The binder covers a patch of loops, strands and helical segments on a PemK/MazF family toxin from a Lactobacillaceae type II toxin-antitoxin system. This surface mixes nonpolar side chains with charged ones and exposed backbone.

Target sequence: MVKVTQGDLIWIDAEPHAGREEGGHDPQKGNIRRPVIVISTAAYYDQTGLIIGMPITHRKFKRTDILIPINDQTSGIDGSIITYQMPNYDFAGRHGKVAGHMGRELVNQLLPIAVGVCGITL

Starting binder, a helical miniprotein of 65 residues: MTRAQKVALLDEFNAEQARMFDAILGAPDDPDGSEEALELSRITPEELHELQRRRYRAQMERVFG

A model of the two together, with the target as the first chain:
Amino acid sequence: MVKVTQGDLIWIDAEPHAGREEGGHDPQKGNIRRPVIVISTAAYYDQTGLIIGMPITHRKFKRTDILIPINDQTSGIDGSIITYQMPNYDFAGRHGKVAGHMGRELVNQLLPIAVGVCGITL
Amino acid sequence: MTRAQKVALLDEFNAEQARMFDAILGAPDDPDGSEEALELSRITPEELHELQRRRYRAQMERVFG
Repeated sequence: MVKVTQGDLIWIDAEPHAGREEGGHDPQKGNIRRPVIVISTAAYYDQTGLIIGMPITHRKFKRTDILIPINDQTSGIDGSIITYQMPNYDFAGRHGKVAGHMGRELVNQLLPIAVGVCGITL
Repeated sequence: MTRAQKVALLDEFNAEQARMFDAILGAPDDPDGSEEALELSRITPEELHELQRRRYRAQMERVFG
């Protein structure tokens, strides 16, 4: 019984179980994992098995105005949070694992975006 | 709708969002040169906020309405 809470850093499968499309996916090697910061609440996860979060990427992009840097030494997760991109993942179906947890300062920075886009309340 | 059907719709939405954000952020390797991708790459944060609010609301109605 894994609990997932707002502010958790998680790893999830980049592809759903349909297993069909993924740029750069090696079909002989299996899953590519992606780090995500969870913005949805523990209650949402308890009720649905889902999480809403923002993906974290090492990729470089031309524009950076919607990116927020993160470097969590405990989990080793670093990169840029892609704000406004808020996938809604089936945590168990994507073999989710909690790797760390960010404090309220970062979460409070992200929450106005999440509330504005998808109505998550504090 | 079954949970599996809801998850399939969410997976479709997640994939579309990923493609859209590649265009918005301007991937460095080989960006799509289409007019649609160029327009997305110029979206302001305020416009993006509005776009995502509308798209997310529509998706929630589709899945959970």

Every structure and every shift in binding described here is a computed prediction, with no measurement behind it. Each variant is made from the template, the best design so far, and its changes carry forward only if it ranks higher.

## Variant 1

What happens when the binder takes L10T, Q17V and P45Y together?

Result: A large predicted loss. Binder L10 rests against target L50 and N88, P45 meets target I66, and Q17 only grazes the surface. Threonine offers less nonpolar surface and tyrosine may crowd its site, but the variant cannot be placed reliably and no single change can be blamed.

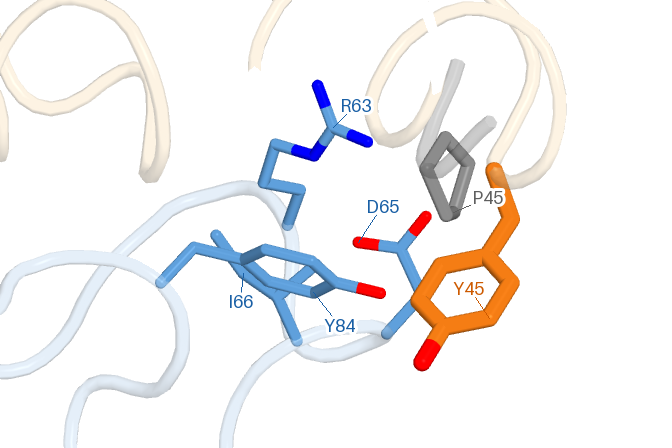
P45Y overlaid on the template's pose near target D65, I66 and Y84, with the old side chain gray, the new one orange and target residues blue. Only one of the repeated predictions is pictured each time, with dashes for its possible hydrogen bonds; the text counts only contacts that most of the models share.

## Variant 2

How does helix 1 respond to R3Y, N14G and L25F?

Result: The combination is predicted to diminish binding sharply. Tyrosine cannot keep binder R3's salt bridge to target D90, and glycine removes the side chain of N14, a hydrogen-bond partner of the target N88 backbone. Phenylalanine may overfill L25's niche among target F61, I66, L67 and I82. With no dependable pose, all remain possible causes.

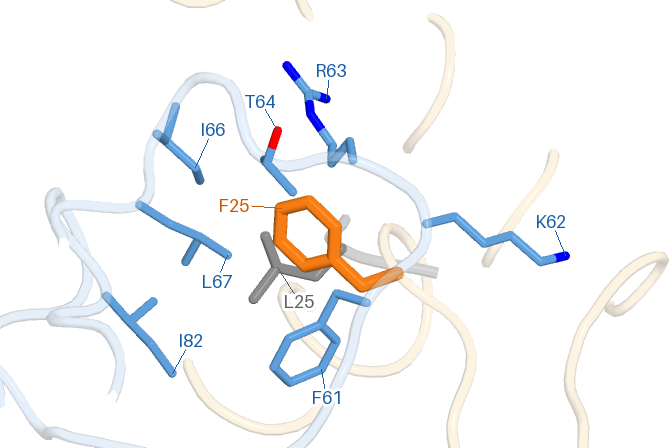
L25F superimposed on the template's pose among target F61, I66, L67 and I82.

## Variant 3

What does H49E do in helix 3?

Result: The predicted loss is large. Binder H49 lies against target Y84 and G116, whereas the glutamate variant finds no convincing position. Histidine's flat ring may fit beside the tyrosine in a way that a flexible polar chain cannot.

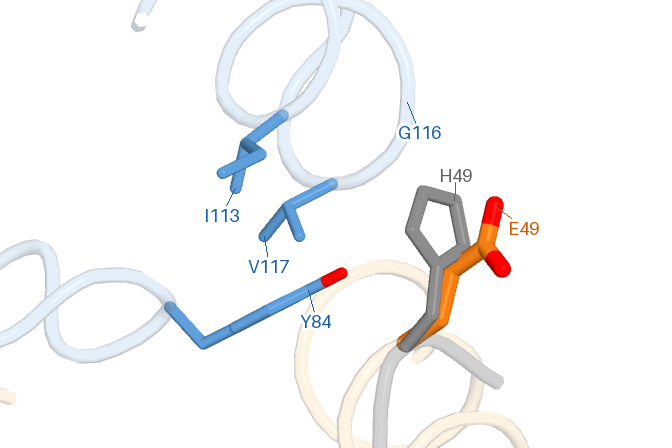
H49E laid onto the template's pose beside target Y84, G116 and V117.

## Variant 4

And R3W, near the binder's amino terminus?

Result: It is predicted to diminish binding greatly. Binder R3 pairs with target D90 and hydrogen-bonds to the target T48 backbone. Tryptophan's contacts are uncertain, but it has no positive charge to offer the aspartate, which plausibly explains the cost.

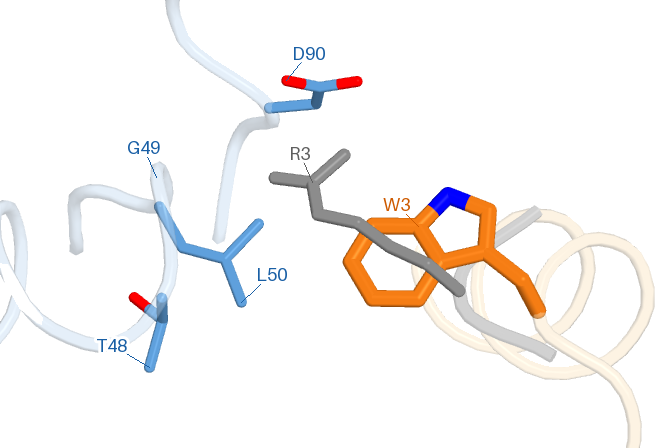
R3W overlaid on the template's pose near target T48, L50 and D90.

## Variant 5

Where do L10Y, L48F and R53M lead?

Result: To a large predicted loss, with no trustworthy arrangement of the complex. Binder L10 sits against target L50, L48 against target I66 and Y84, and R53 brushes target G116 and V117. Rigid rings may be too bulky for the leucine sites, though their effect cannot be separated from losing the arginine.

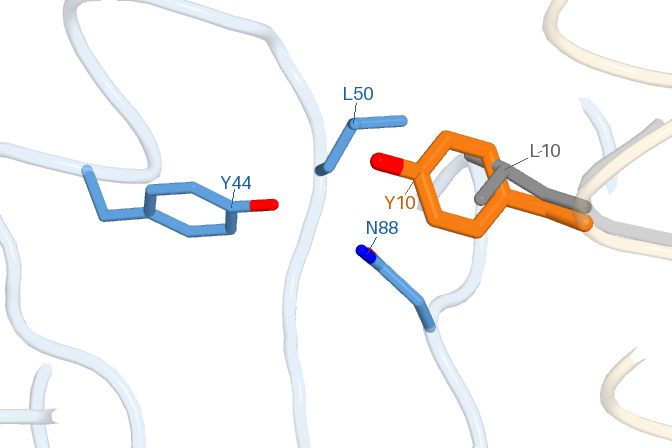
L10Y placed on the template's pose beside target Y44, L50 and N88.

## Variant 6

How does R53Q fare alone?

Result: Binding is predicted to diminish steeply, and the variant's placement is uncertain. Binder R53 makes only glancing contact with target G116 and V117, so the template's contacts do not explain an effect this large.

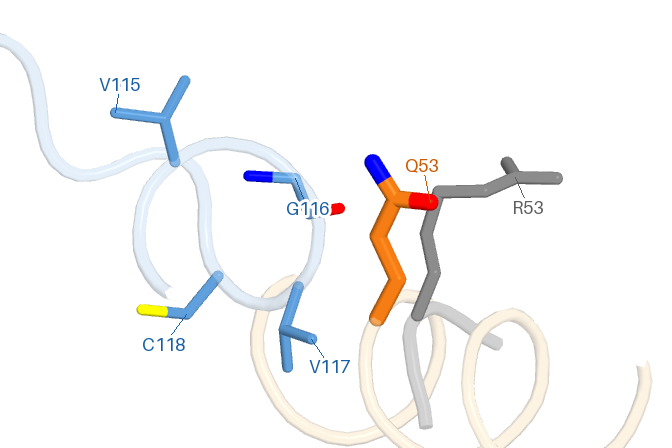
R53Q superimposed on the template's pose near target G116, V117 and C118.

## Variant 7

What follows from A18E, I24E and L25M in helix 1?

Result: A heavy predicted loss. Binder A18 skims target Q85, I24 leans on target R63, and L25 fills the nonpolar niche beside it. Glutamates are costly to shield from water, and methionine is more flexible than leucine. Either could matter, but no reliable pose is available to distinguish them.

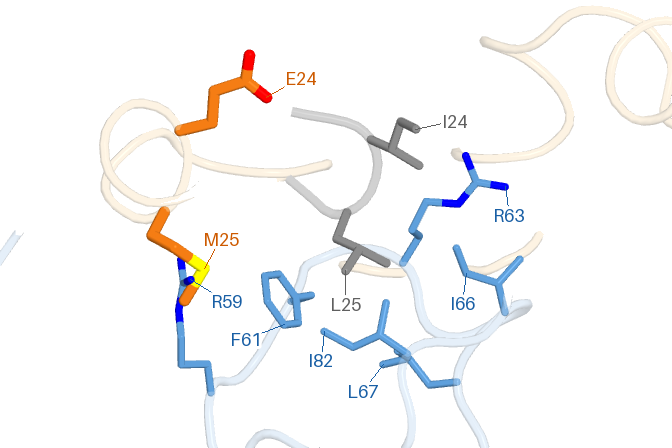
L25M and I24E overlaid on the template's pose near target F61, R63, I66 and I82.

## Variant 8

What if one aromatic side chain replaces another, as in F21W?

Result: The swap is predicted to diminish binding substantially. Binder F21 nestles among target I66, I82, Y84 and Q85. Tryptophan keeps these neighbours except I82, while binder I24 and L25 lose their packing against target R63. A new hydrogen bond from binder H49 to the target G116 backbone does not compensate. The larger ring probably disturbs the fit around it.

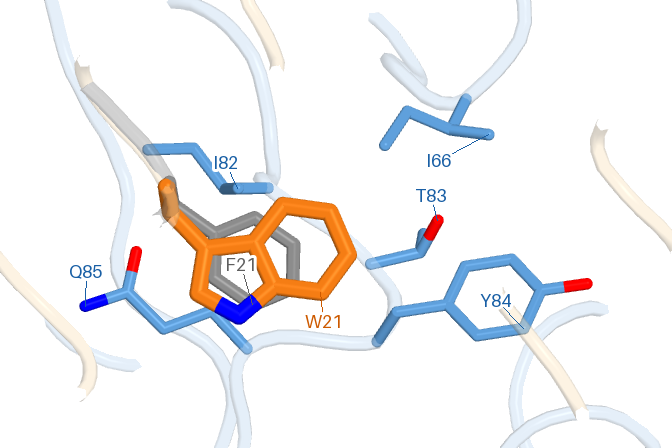
F21W among target I66, I82, Y84 and Q85.

## Variant 9

How do Q17S, F21R and L25M work out together?

Result: They bring a large predicted loss and leave the pose unresolved. Binder Q17 has little contact to lose, but F21 and L25 both cover target I66 and I82. Putting a charge on that nonpolar surface is a likely problem, although this variant does not isolate it.

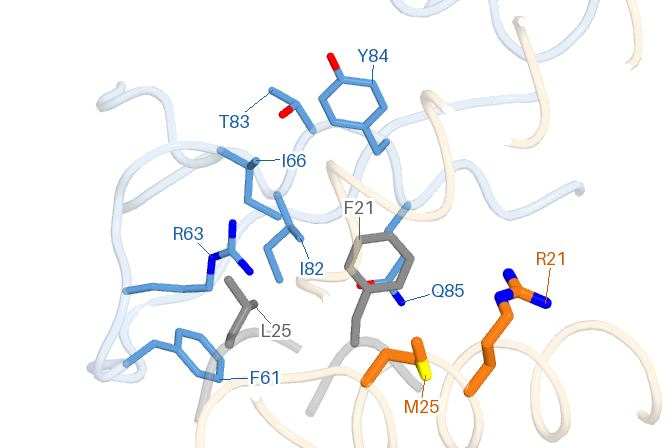
L25M and F21R laid onto the template's pose near target F61, I66, I82 and Y84.

## Variant 10

What should we expect from R3Y, A27G and H49E?

Result: The set is predicted to diminish binding severely, with no credible docking. Binder R3's pairing with target D90 and H49's ring beside target Y84 both go. A27 only skirts target R59 and F61, though glycine may loosen its helix. Judging from variant 3, H49E could be enough.

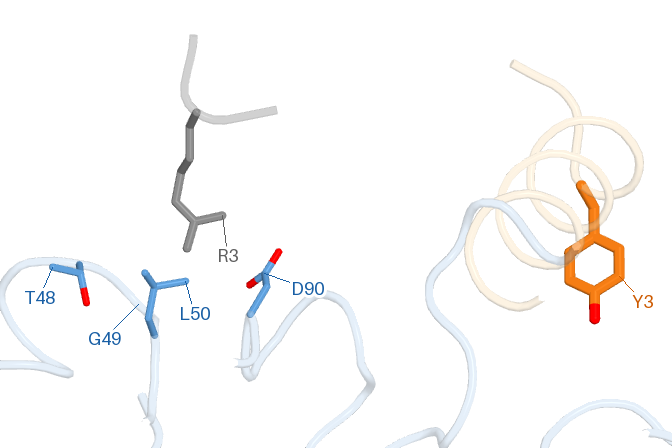
R3Y placed on the template's pose beside target T48, L50 and D90.

## Variant 11

What comes of lengthening an acidic side chain in helix 1 with D22E?

Result: It is predicted to boost binding, and this variant becomes the template. Binder E22 keeps the aspartate's salt bridge to target R59. Meanwhile, binder Q17 settles against target Q85 and M86 and hydrogen-bonds to the M86 backbone. The extra methylene may let the charges stay paired while the helix seats itself better.

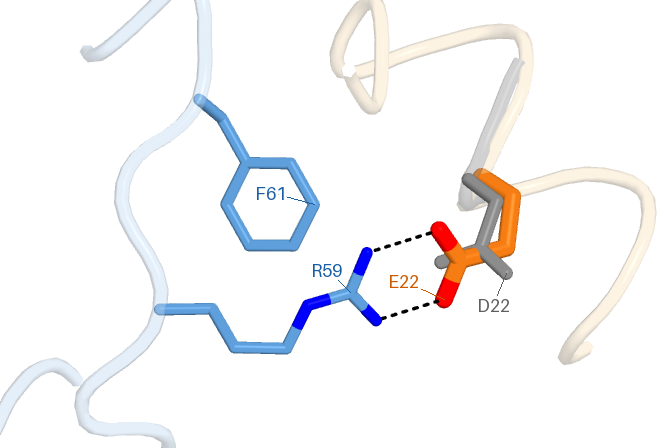
D22E beside target R59 and F61.

## Variant 12

With E22 in place, how does H49E behave?

Result: Again there is a large predicted loss. Binder H49 still adjoins target Y84 and G116 in the template, and the glutamate variant still cannot be positioned with confidence. E22 apparently cannot make up for disturbing this site.

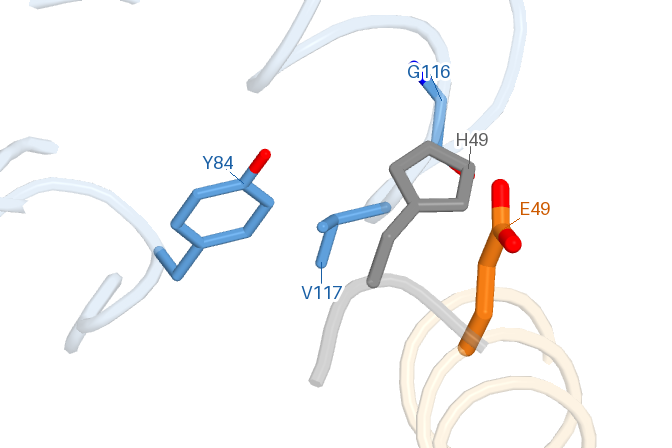
H49E overlaid on the template's pose near target Y84, G116 and V117.

## Variant 13

What is the effect of F21N, A27P and F64Y?

Result: Together they are predicted to diminish binding strongly. Asparagine is too small and polar to replace binder F21 against target I66 and I82. Proline may distort the helix where A27 now meets target F61, while F64 only lightly touches target Y44 and L50. The new contacts and each change's share remain unknown.

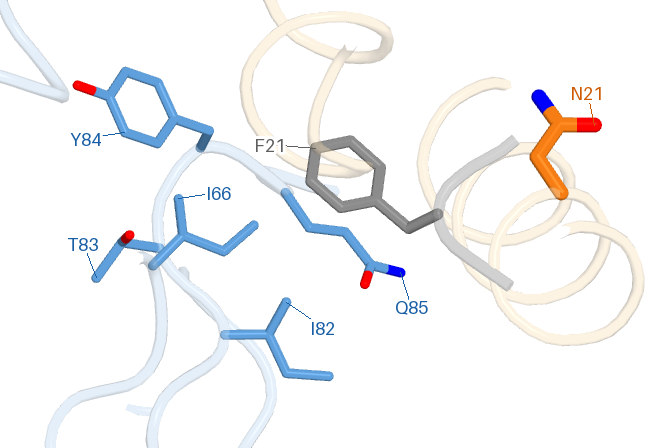
F21N superimposed on the template's pose among target I66, I82, Y84 and Q85.

## Variant 14

How about A15Y in helix 1, G33A in a loop and Q59H in helix 3?

Result: A predicted gain, so all three join E22 in the template. None of the replaced residues has a steady target contact. Now binder H59 hydrogen-bonds to target N88 and Y15 grazes target E15, while A33 still has no lasting partner.

Elsewhere, binder R3 loses its hydrogen bond to target T48, V7 its contact with target D90, and D11 its contact with target P16. The histidine's bond could help outweigh these, but the credit belongs to the set.

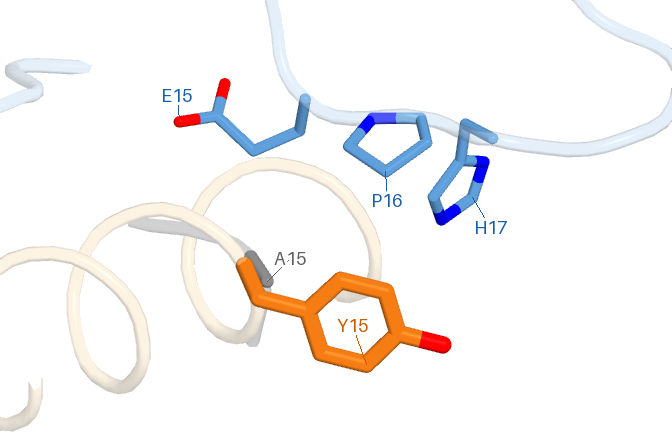
A15Y beside target E15, P16 and H17.

## Variant 15

What happens with a neutral amide at binder position 49, H49Q?

Result: The predicted loss is severe, and no reliable pose emerges. Glutamine, like glutamate, removes the ring next to target Y84 and G116. Negative charge therefore cannot be the whole explanation at this position; histidine's shape or hydrogen-bonding geometry seems to matter.

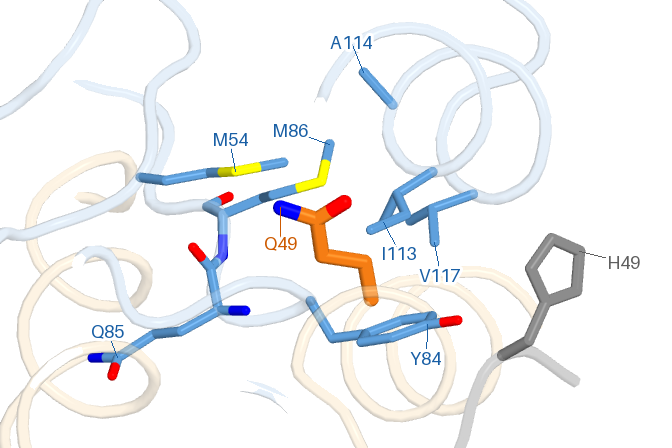
H49Q laid onto the template's pose near target Y84, M86, I113 and V117.

## Variant 16

How does the binder fare with added positive charge from D11K, I24K and Q52R?

Result: Binding is predicted to diminish greatly. Binder D11 forms a salt bridge with target R94 and I24 lies along target R63, so both lysines would face like charges. Arginine may also spoil Q52's hydrogen bond to the target Y84 backbone and its fit against V117. The pose is uncertain, and these effects cannot be separated.

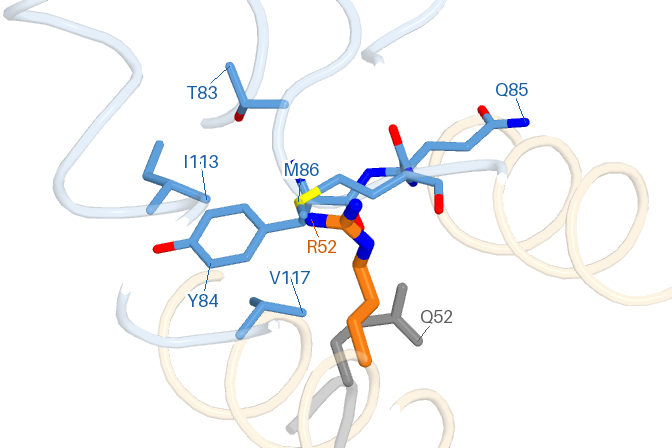
Q52R placed on the template's pose near target Y84, Q85, M86 and V117.

## Variant 17

What does I24E do by itself?

Result: It gives a large predicted loss, without a dependable pose. Glutamate might seem a natural partner for target R63, but arginine also has a nonpolar stem. Binder I24 probably supplies a close hydrophobic fit there that a charged side chain cannot reproduce.

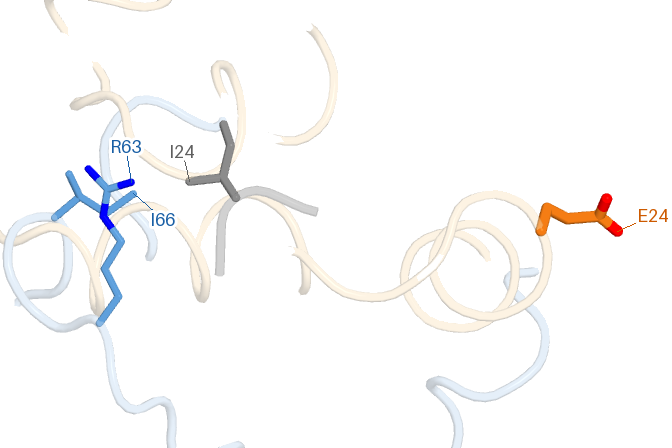
I24E overlaid on the template's pose beside target R63 and I66.

## What the predictions favor

The best design is variant 14, carrying A15Y, D22E, G33A and Q59H. It shows a large predicted gain over the start, and its interface is modelled with confidence.

Final sequence: MTRAQKVALLDEFNYEQARMFEAILGAPDDPDASEEALELSRITPEELHELQRRRYRAHMERVFG

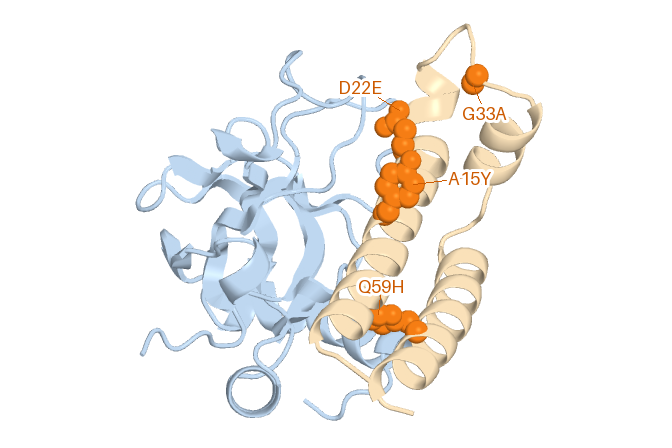
The whole final complex, with the target pale blue, the binder pale orange and the side chains changed by A15Y, D22E, G33A and Q59H as orange spheres.

The predictions favor a closely fitted nonpolar centre. Binder F21, L25 and L48 cover the region around target I66, I82 and Y84, with I24 against target R63. Further along, binder L10 meets target L50, and Y56 covers target M86, V117 and C118. Single changes support phenylalanine at 21 and isoleucine at 24; the other assignments rest on contacts or grouped changes.

Around that centre, they favor complementary charges: binder R3 for target D90, D11 for target R94, and glutamate over aspartate at 22 for target R59. Binder N14, Q17 and Q52 supply amides for hydrogen bonding to target backbone. Histidine is preferred at binder 49 and arginine at 53, which bonds to the target G116 backbone in the final model. Binder H59 reaches target N88, though it is supported only together with Y15 and A33.

The changes to avoid in the binder, by these predictions, are enlarging the ring at 21, putting charge into the nonpolar centre, trading R3 for an aromatic, and replacing H49 or R53 with side chains that merely share their polarity.